The target is a bacterial HTH luxR-type domain-containing protein, or possibly one domain of it: MQYKNKLKHINIKNGILLLAEKFNLTLSEKKVIYYIAAGLSVKSCSNLLDRNIKTISTQKRSAYRKMAITTDVELIHLMLTEFSISIEIT

The starting design is a 63-residue minibinder: SKKKRKKIRKASRKNFKKFRKAYKKVLKKKGVSDDILDDVDDIFDDFEDNYDDYFKELLEFAN

Structure prediction before any mutation:
Amino acid sequence: MQYKNKLKHINIKNGILLLAEKFNLTLSEKKVIYYIAAGLSVKSCSNLLDRNIKTISTQKRSAYRKMAITTDVELIHLMLTEFSISIEIT
Amino acid sequence: SKKKRKKIRKASRKNFKKFRKAYKKVLKKKGVSDDILDDVDDIFDDFEDNYDDYFKELLEFAN
């Protein structure tokens, strides 16, 4: 799927929404990972979503567990490799 | 509040730039082609150049 993925242009928003669908994230989990991908801290998410920090952290951890990742860098990498850009290196 | 949202927007934009830089370093270590790096840059450029609009969408998404 090399040339198809290269020609498909995805933005960060659409990529996060597609990940949420593929990995069956809840609405709350989807909102949190989109905020994280946009650069928001857990504290900032707490303020904007009006949820305590522990709840946000649990939702982030739950989403990351479903996607089998542990870091924010891995979140973006997964998004790009799943839906937009072929980053397969032999 | 309006002041709190503005402060959060500024901080998150700065953190997104750090995030982008860290990820690009990982890609360069993997030896990805310049064409792939350009495609990745286009995706990140779109988000950075339009960050205020994407941030407004985040707020609407949270409703």

The site is largely helical and hydrophobic. One part runs from the target's Tyr34 and Tyr35 through Ala38, Gly39 and Leu40 to Leu48; another includes its Ile12, Ile76 and Leu80. Target Lys13 and His77 offer polar partners. The binder lays two helices across this surface, with Phe16, Phe19 and Tyr23 projecting from the first, and Ile43, Phe44, Phe47, Leu58 and Phe61 from the second.

Every structure and binding outcome here comes from a predictive model, and none is measured. Each trial mutates the working design, meaning the best so far, and is compared with it.

Trial 1 combines F19W, I43Y and F61Q, and predicted binding is much weaker. The binder's Phe61 lay against target Leu17, Lys30, Lys31 and Tyr34, whereas the polar glutamine reaches only Tyr34. Binder Tyr43 exchanges target Ile12 and Ile85 for Leu7 and Ile10, and Trp19 shifts from target Val73 toward Ile36, Ala37 and Gly39. Lost hydrophobic packing is a plausible cause, though no single mutation can be blamed.

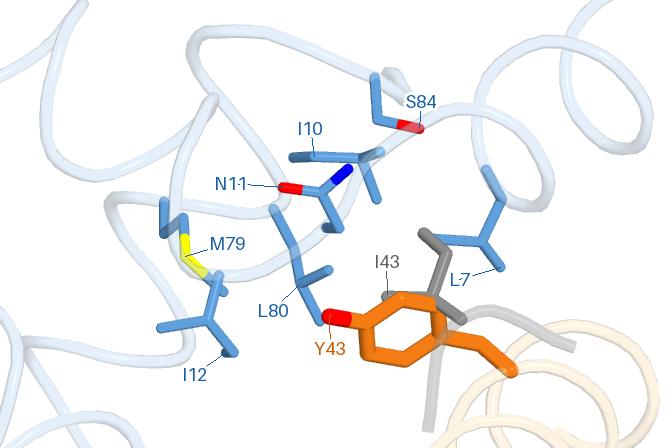
I43Y near target Leu7, Ile10, Ile12 and Leu80, with the old side chain gray, the new one orange and the target's residues blue. These views use one predicted model apiece and draw its polar contacts as dashes; the text follows the consensus of the predictions, so the two can differ.

In trial 2, F44L and Y51R make the design far less likely to bind, by the model. On the second helix, Phe44 had covered target Ile12 and Ile76, while Tyr51 hydrogen-bonded to the backbone of target Ala38. The mutant cannot be placed reliably on the target, so what the replacements do is unknown.

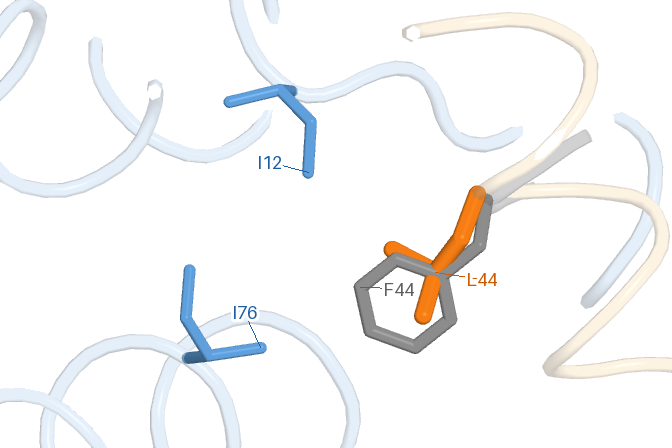
F44L beside target Ile12 and Ile76.

Trial 3 introduces S12L, Y54H and F55A, and the modelled interaction gets much weaker. Alanine cannot reach target Leu48 as the binder's Phe55 did, and the bulkier binder Leu12 trades target Gly39 for Ala38. Binder position 54 stays marginal. Elsewhere, binder Tyr51 loses its hydrogen bond, and Lys4 and Leu59 come off target Asn47 and Leu48, suggesting a disturbance that spreads along both helices.

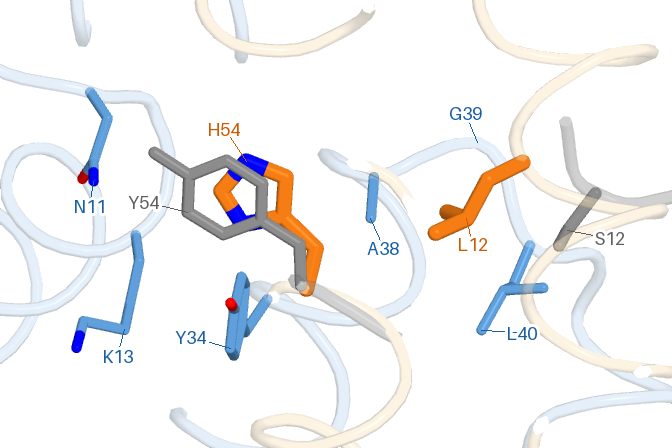
S12L and Y54H with target Lys13, Tyr34, Ala38, Gly39 and Leu40.

Trial 4, E57D, is predicted to strengthen binding. Late in the second helix, Glu57 formed a salt bridge with target Lys13. Aspartate keeps that bridge, also rests against the lysine, and hydrogen-bonds to target Tyr34. It carries the same charge on a side chain one methylene shorter, which may position the carboxylate with less loss of flexibility. E57D enters the working design.

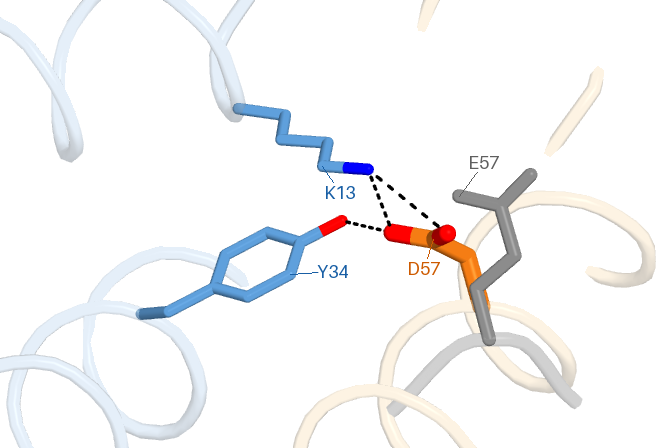
E57D alongside target Lys13 and Tyr34.

With K30N, L58I and F61M in trial 5, the modelled interaction gets stronger. Binder Asn30 meets target Ile89, where lysine had no lasting partner. Binder Ile58 preserves leucine's contacts with target Tyr34 and Tyr35 and adds Leu40. The flexible Met61 gives up target Leu17 and Lys30 but gains Tyr35 and a backbone hydrogen bond to Lys31, while binder Ala62 switches its backbone bond from target Lys31 to Tyr35. The helix end may fit more snugly, but the contributions cannot be separated. All three mutations are carried forward.

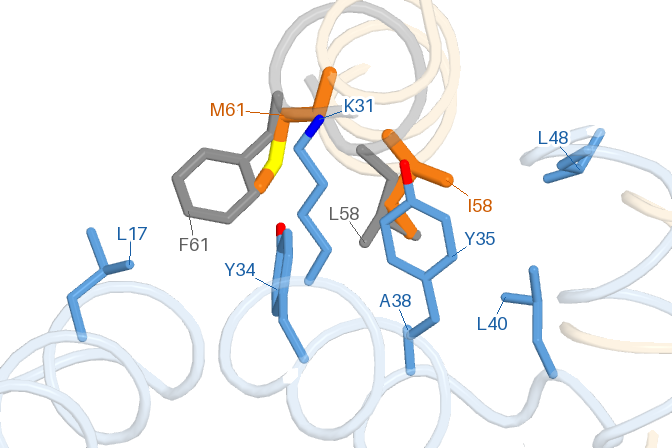
L58I and F61M among target Leu17, Lys31, Tyr34, Tyr35 and Leu40.

Trial 6 tests F47L, and predicted binding is weaker. From the middle of the second helix, the phenyl ring spanned target Ile12, Tyr34 and Ala38. Leucine touches Asn11 and Ile12 instead, and binder Asp39 and Val40 let go of target Ile85. In this background, the smaller side chain probably leaves the target's Tyr34 and Ala38 less well covered.

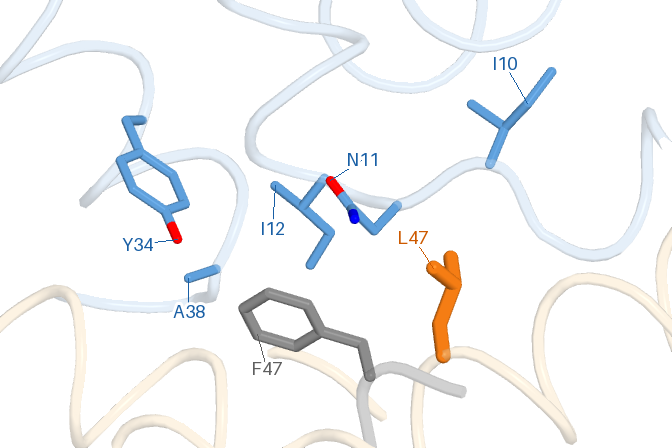
F47L with target Asn11, Ile12, Tyr34 and Ala38.

Trial 7, F44I, leaves predicted binding about the same. The binder's Phe44 sat against target Ile12 and Ile76, whereas isoleucine only grazes Ile12. The ring therefore seems dispensable here, at least when the replacement is hydrophobic. The working design keeps Phe44.

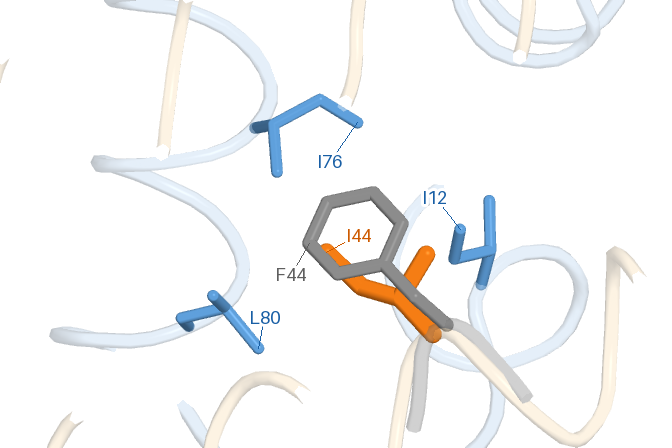
F44I facing target Ile12, Ile76 and Leu80.

Trial 8 brings together N15S, Y23F and Y51P, and the result is far inferior by the score. No dependable arrangement of the complex emerges. The original side chains all made hydrogen bonds: Asn15 to the target's Gly39 backbone, Tyr23 to its His77, and Tyr51 to its Ala38 backbone. Proline also tends to break helices, so the binder's fold may suffer along with its polar contacts.

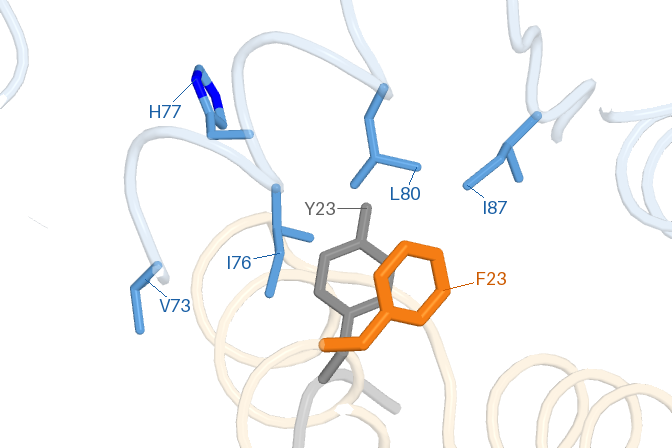
Y23F near target Val73, His77 and Leu80.

In trial 9, F16I, Y54F and D57L are predicted to weaken binding greatly. Uncharged Leu57 cannot form the salt bridge to target Lys13 and finds no other stable partner. Binder Phe54 also leaves that lysine, moving to target Ile12 and Ala38, while binder Ile16 slips from target Ile12 toward Gly39. Abandoning the lysine is a likely contributor, though this trial does not isolate it.

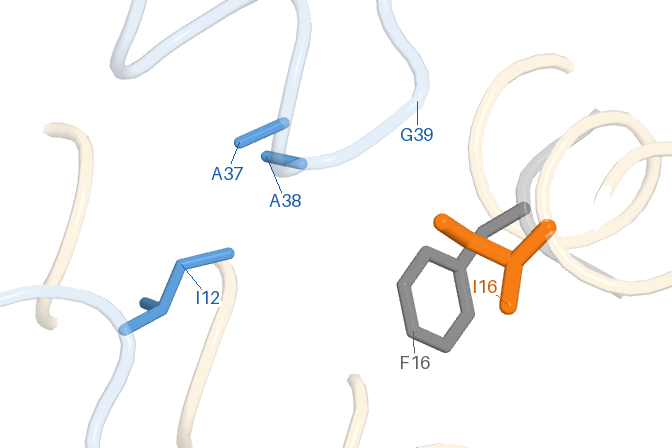
F16I beside target Ile12, Ala37, Ala38 and Gly39.

Trial 10 makes D57Y alone, and the modelled interaction gets much weaker. Tyrosine lies against target Lys13 and Tyr34, but the salt bridge is gone, and several distant contacts rearrange. The inference is that this position needs a negative charge, and that aromatic packing is a poor substitute.

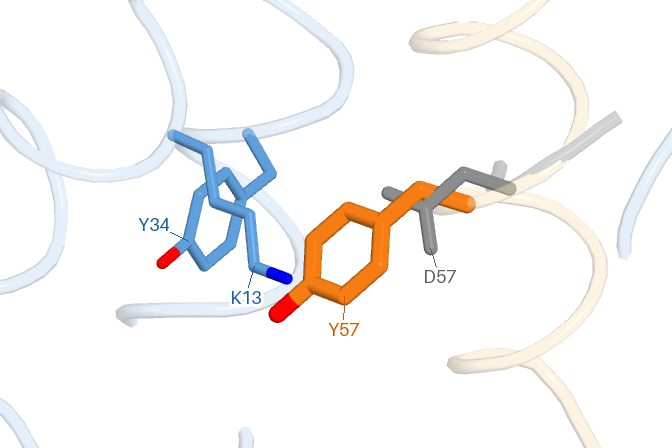
D57Y next to target Lys13 and Tyr34.

After S12G in trial 11, the design is about as likely to bind as before, by the model. On the first helix, Ser12 rested on target Gly39 and Leu40, which glycine merely brushes. Binder Phe55 takes over from Ile58 in touching target Leu40, perhaps compensating. Serine stays, although its side chain appears to contribute little.

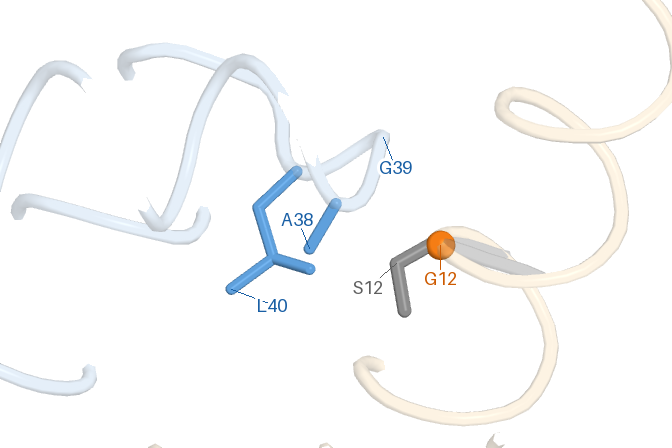
S12G opposite target Ala38, Gly39 and Leu40.

Trial 12 pairs F47L with Y54T, and predicted binding is stronger. Binder Leu47 moves to target Ile10 and Asn11. Binder Thr54 leaves tyrosine's partner, target Lys13, and settles on Ile12 and Tyr34, both formerly covered by the binder's Phe47. Binder Ile43 and Phe44 also gain target Phe83 and Leu80, respectively. Because F47L alone was unfavorable in the same background, Y54T makes the difference, plausibly by filling the space the ring vacates. Whether threonine would help by itself is untested. Both mutations join the working design.

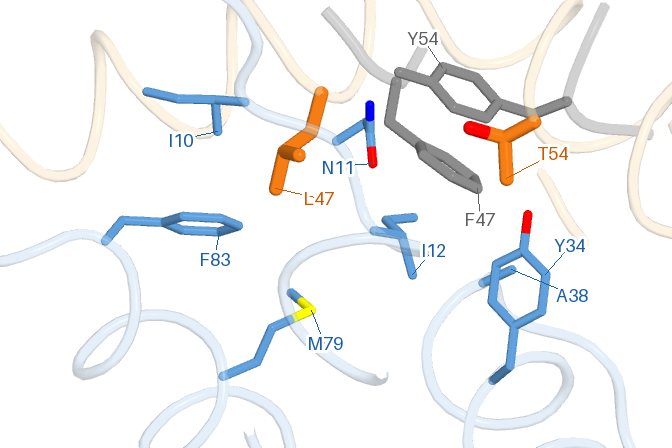
F47L and Y54T with target Ile10, Asn11, Ile12, Tyr34 and Ala38.

Trial 13 applies N15L, L47Y and D57Y, leaving the design far less likely to bind, by the model. The predicted complex is too uncertain to show new contacts. Chemically, Leu15 cannot reproduce asparagine's hydrogen bond to target Gly39, Tyr47 adds bulk where leucine met target Ile10 and Asn11, and Tyr57 removes the charge that paired with target Lys13.

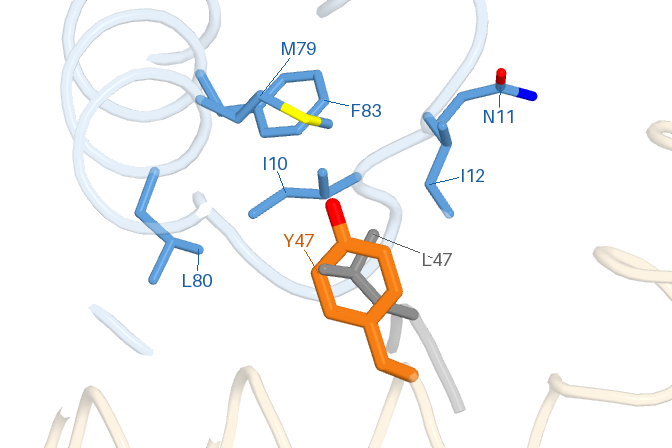
L47Y near target Ile10, Asn11, Ile12 and Phe83.

The mutations of trial 14, I43W and D57Y, give a design that is inferior by the score. Binder Trp43 exchanges target Phe83 and Ile85 for Leu7 and Met79 and hydrogen-bonds to the Ile10 backbone. Meanwhile, the salt bridge disappears, and binder Phe19 and Phe44 both lose target Ile76. The setback is smaller than for D57Y alone, but the working design has changed since then, so tryptophan cannot be credited with a rescue.

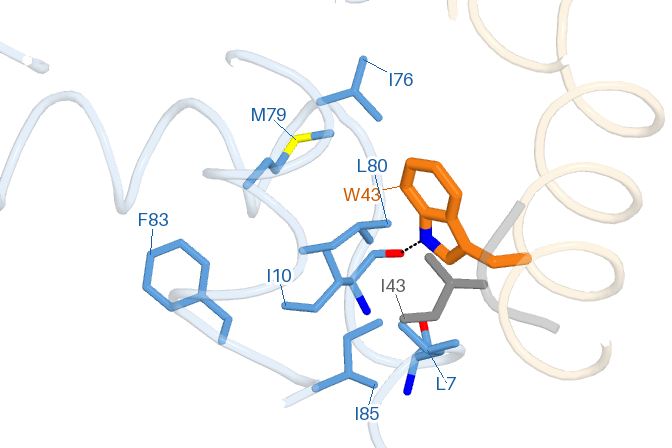
I43W among target Leu7, Ile10, Met79, Leu80, Phe83 and Ile85.

Trial 15 carries F19Q, F44H and D57E, and the modelled interaction gets weaker. Binder Glu57 retains all of aspartate's contacts. By contrast, Gln19 only skims target Asp72 and Val73, where phenylalanine covered Ala37, Gly39, Asp72 and Ile76, and binder His44 hardly engages target Ile76 and Leu80. Polar side chains probably suit this mostly hydrophobic patch poorly, although glutamate was also the less favorable acid in trial 4.

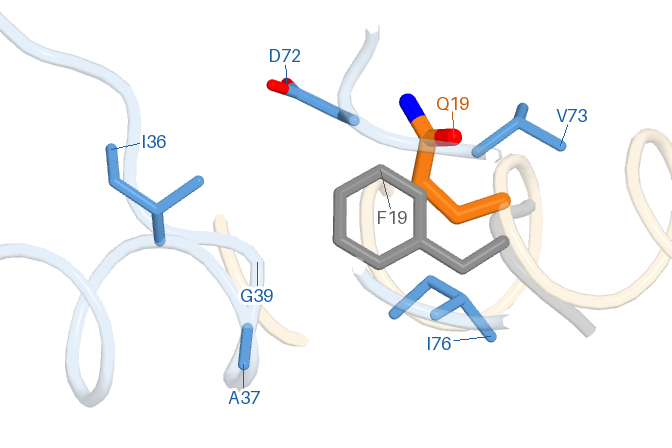
F19Q with target Ala37, Gly39, Asp72, Val73 and Ile76.

In trial 16, Y23F by itself is predicted to weaken binding. Removing the hydroxyl eliminates the hydrogen bond to target His77. The ring still touches the target's His77 and Leu80 but no longer its Val73 and Ile76. The hydroxyl thus seems both to supply a polar contact and to hold the ring in place.

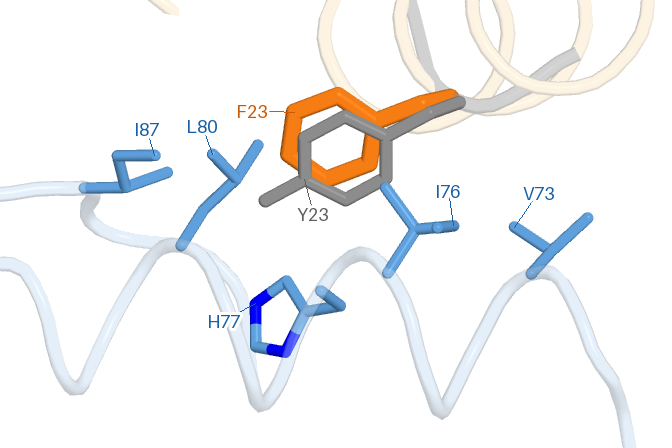
Y23F facing target Val73, Ile76, His77 and Leu80.

Trial 17 combines F16M, D57Y and A62M, and predicted binding is far weaker. Near the binder's C terminus, Met62 spreads over target Tyr35, Leu48 and Leu49 but lacks alanine's backbone hydrogen bond to Tyr35. Binder Met16 loses target Ile12, and Tyr57 again forfeits the salt bridge. Given trial 10, D57Y might account for the drop, so little can be concluded about either methionine.

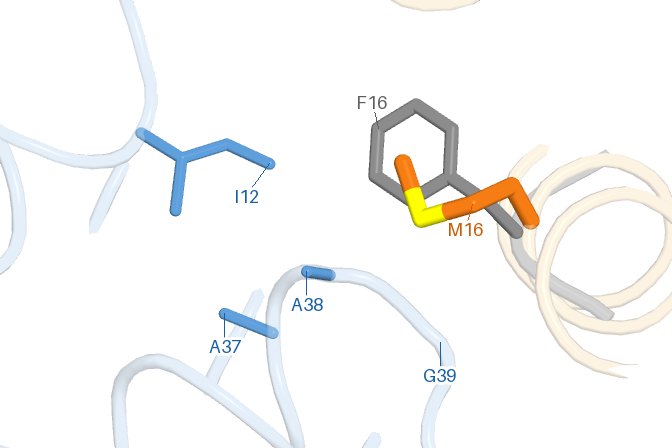
F16M beside target Ile12, Ala37, Ala38 and Gly39.

With F16Y, A22M and T54W, trial 18 is far inferior by the score. Binder Met22 makes firmer contact with target Val73, and binder Trp54 adds target Ala37 and Ala38 to threonine's partners. However, binder Tyr16 loses target Ile12 and sits only loosely by Ala38. Two enlarged side chains may be competing for the same small patch, a reminder that extra contact at one position can cost contact at another.

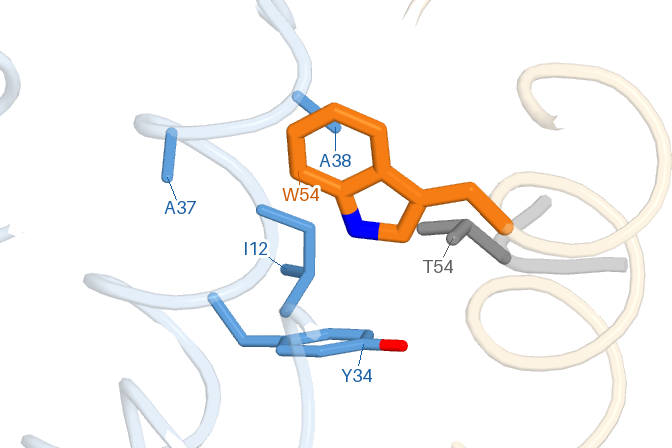
T54W with target Ile12, Tyr34, Ala37 and Ala38.

Trial 19 makes R5H, and the modelled interaction is essentially unchanged. Near the start of the first helix, arginine and histidine alike make only glancing contact with target Leu48, consistent with a peripheral position. The mutation is not kept.

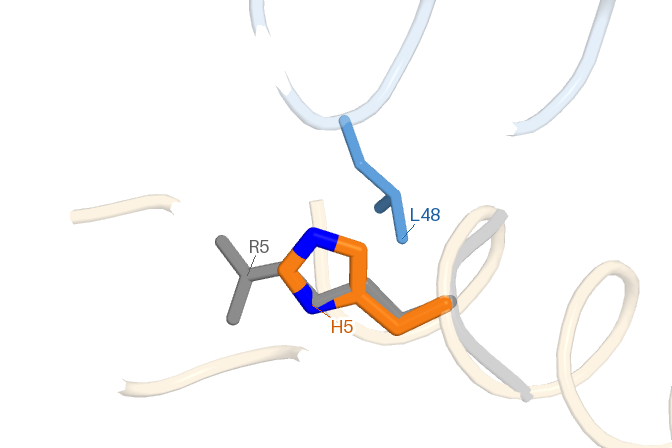
R5H near target Leu48.

The best design overall comes from trial 12 and carries K30N, F47L, Y54T, E57D, L58I and F61M. Its predicted binding is much stronger than that of the starting design, and its interface is modelled with confidence.

Its sequence is: SKKKRKKIRKASRKNFKKFRKAYKKVLKKNGVSDDILDDVDDIFDDLEDNYDDTFKDILEMAN

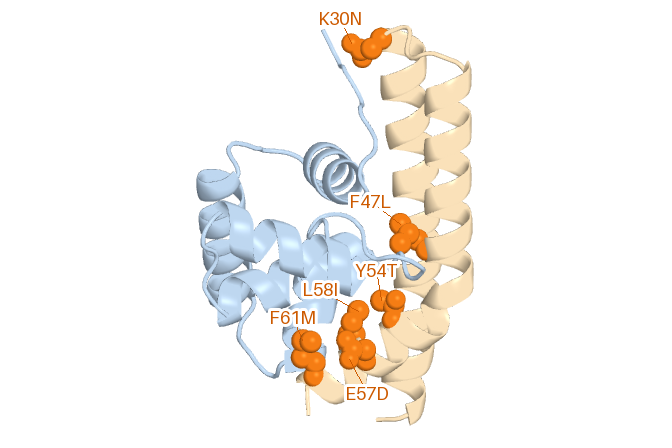
The whole final complex, with the target pale blue, the binder pale orange and side chains that differ from the start as orange spheres.

What does this target want from a binder? The predictions most clearly favor a short acidic side chain at binder position 57, paired with target Lys13, and a tyrosine at position 23, hydrogen-bonded to target His77. The favored design also keeps binder Asn15 and Tyr51 bonded to the target backbone at Gly39 and Ala38, though neither was mutated alone.

Around these polar contacts, the predictions favor hydrophobic side chains of fitting size. Binder Phe16 and Phe19 cover the surface around target Ile12, Ala38 and Ile76; binder Ile43 and a hydrophobic residue at 44 face target Leu80 and its neighbors; and binder Ile58 and Met61 lie along target Lys31, Tyr34 and Tyr35. Most of this evidence comes from grouped mutations. Binder Leu47 is favored when accompanied by Thr54, which keeps target Ile12 and Tyr34 covered, while binder positions 5 and 12 show some tolerance.

The predictions argue against removing the charge at binder position 57 or the hydroxyl at 23, and against shrinking Phe47 on its own. More tentatively, they disfavor polar replacements at 19, 44 and 61, added bulk at both 16 and 54, and giving up the hydrogen bonds to the target's backbone.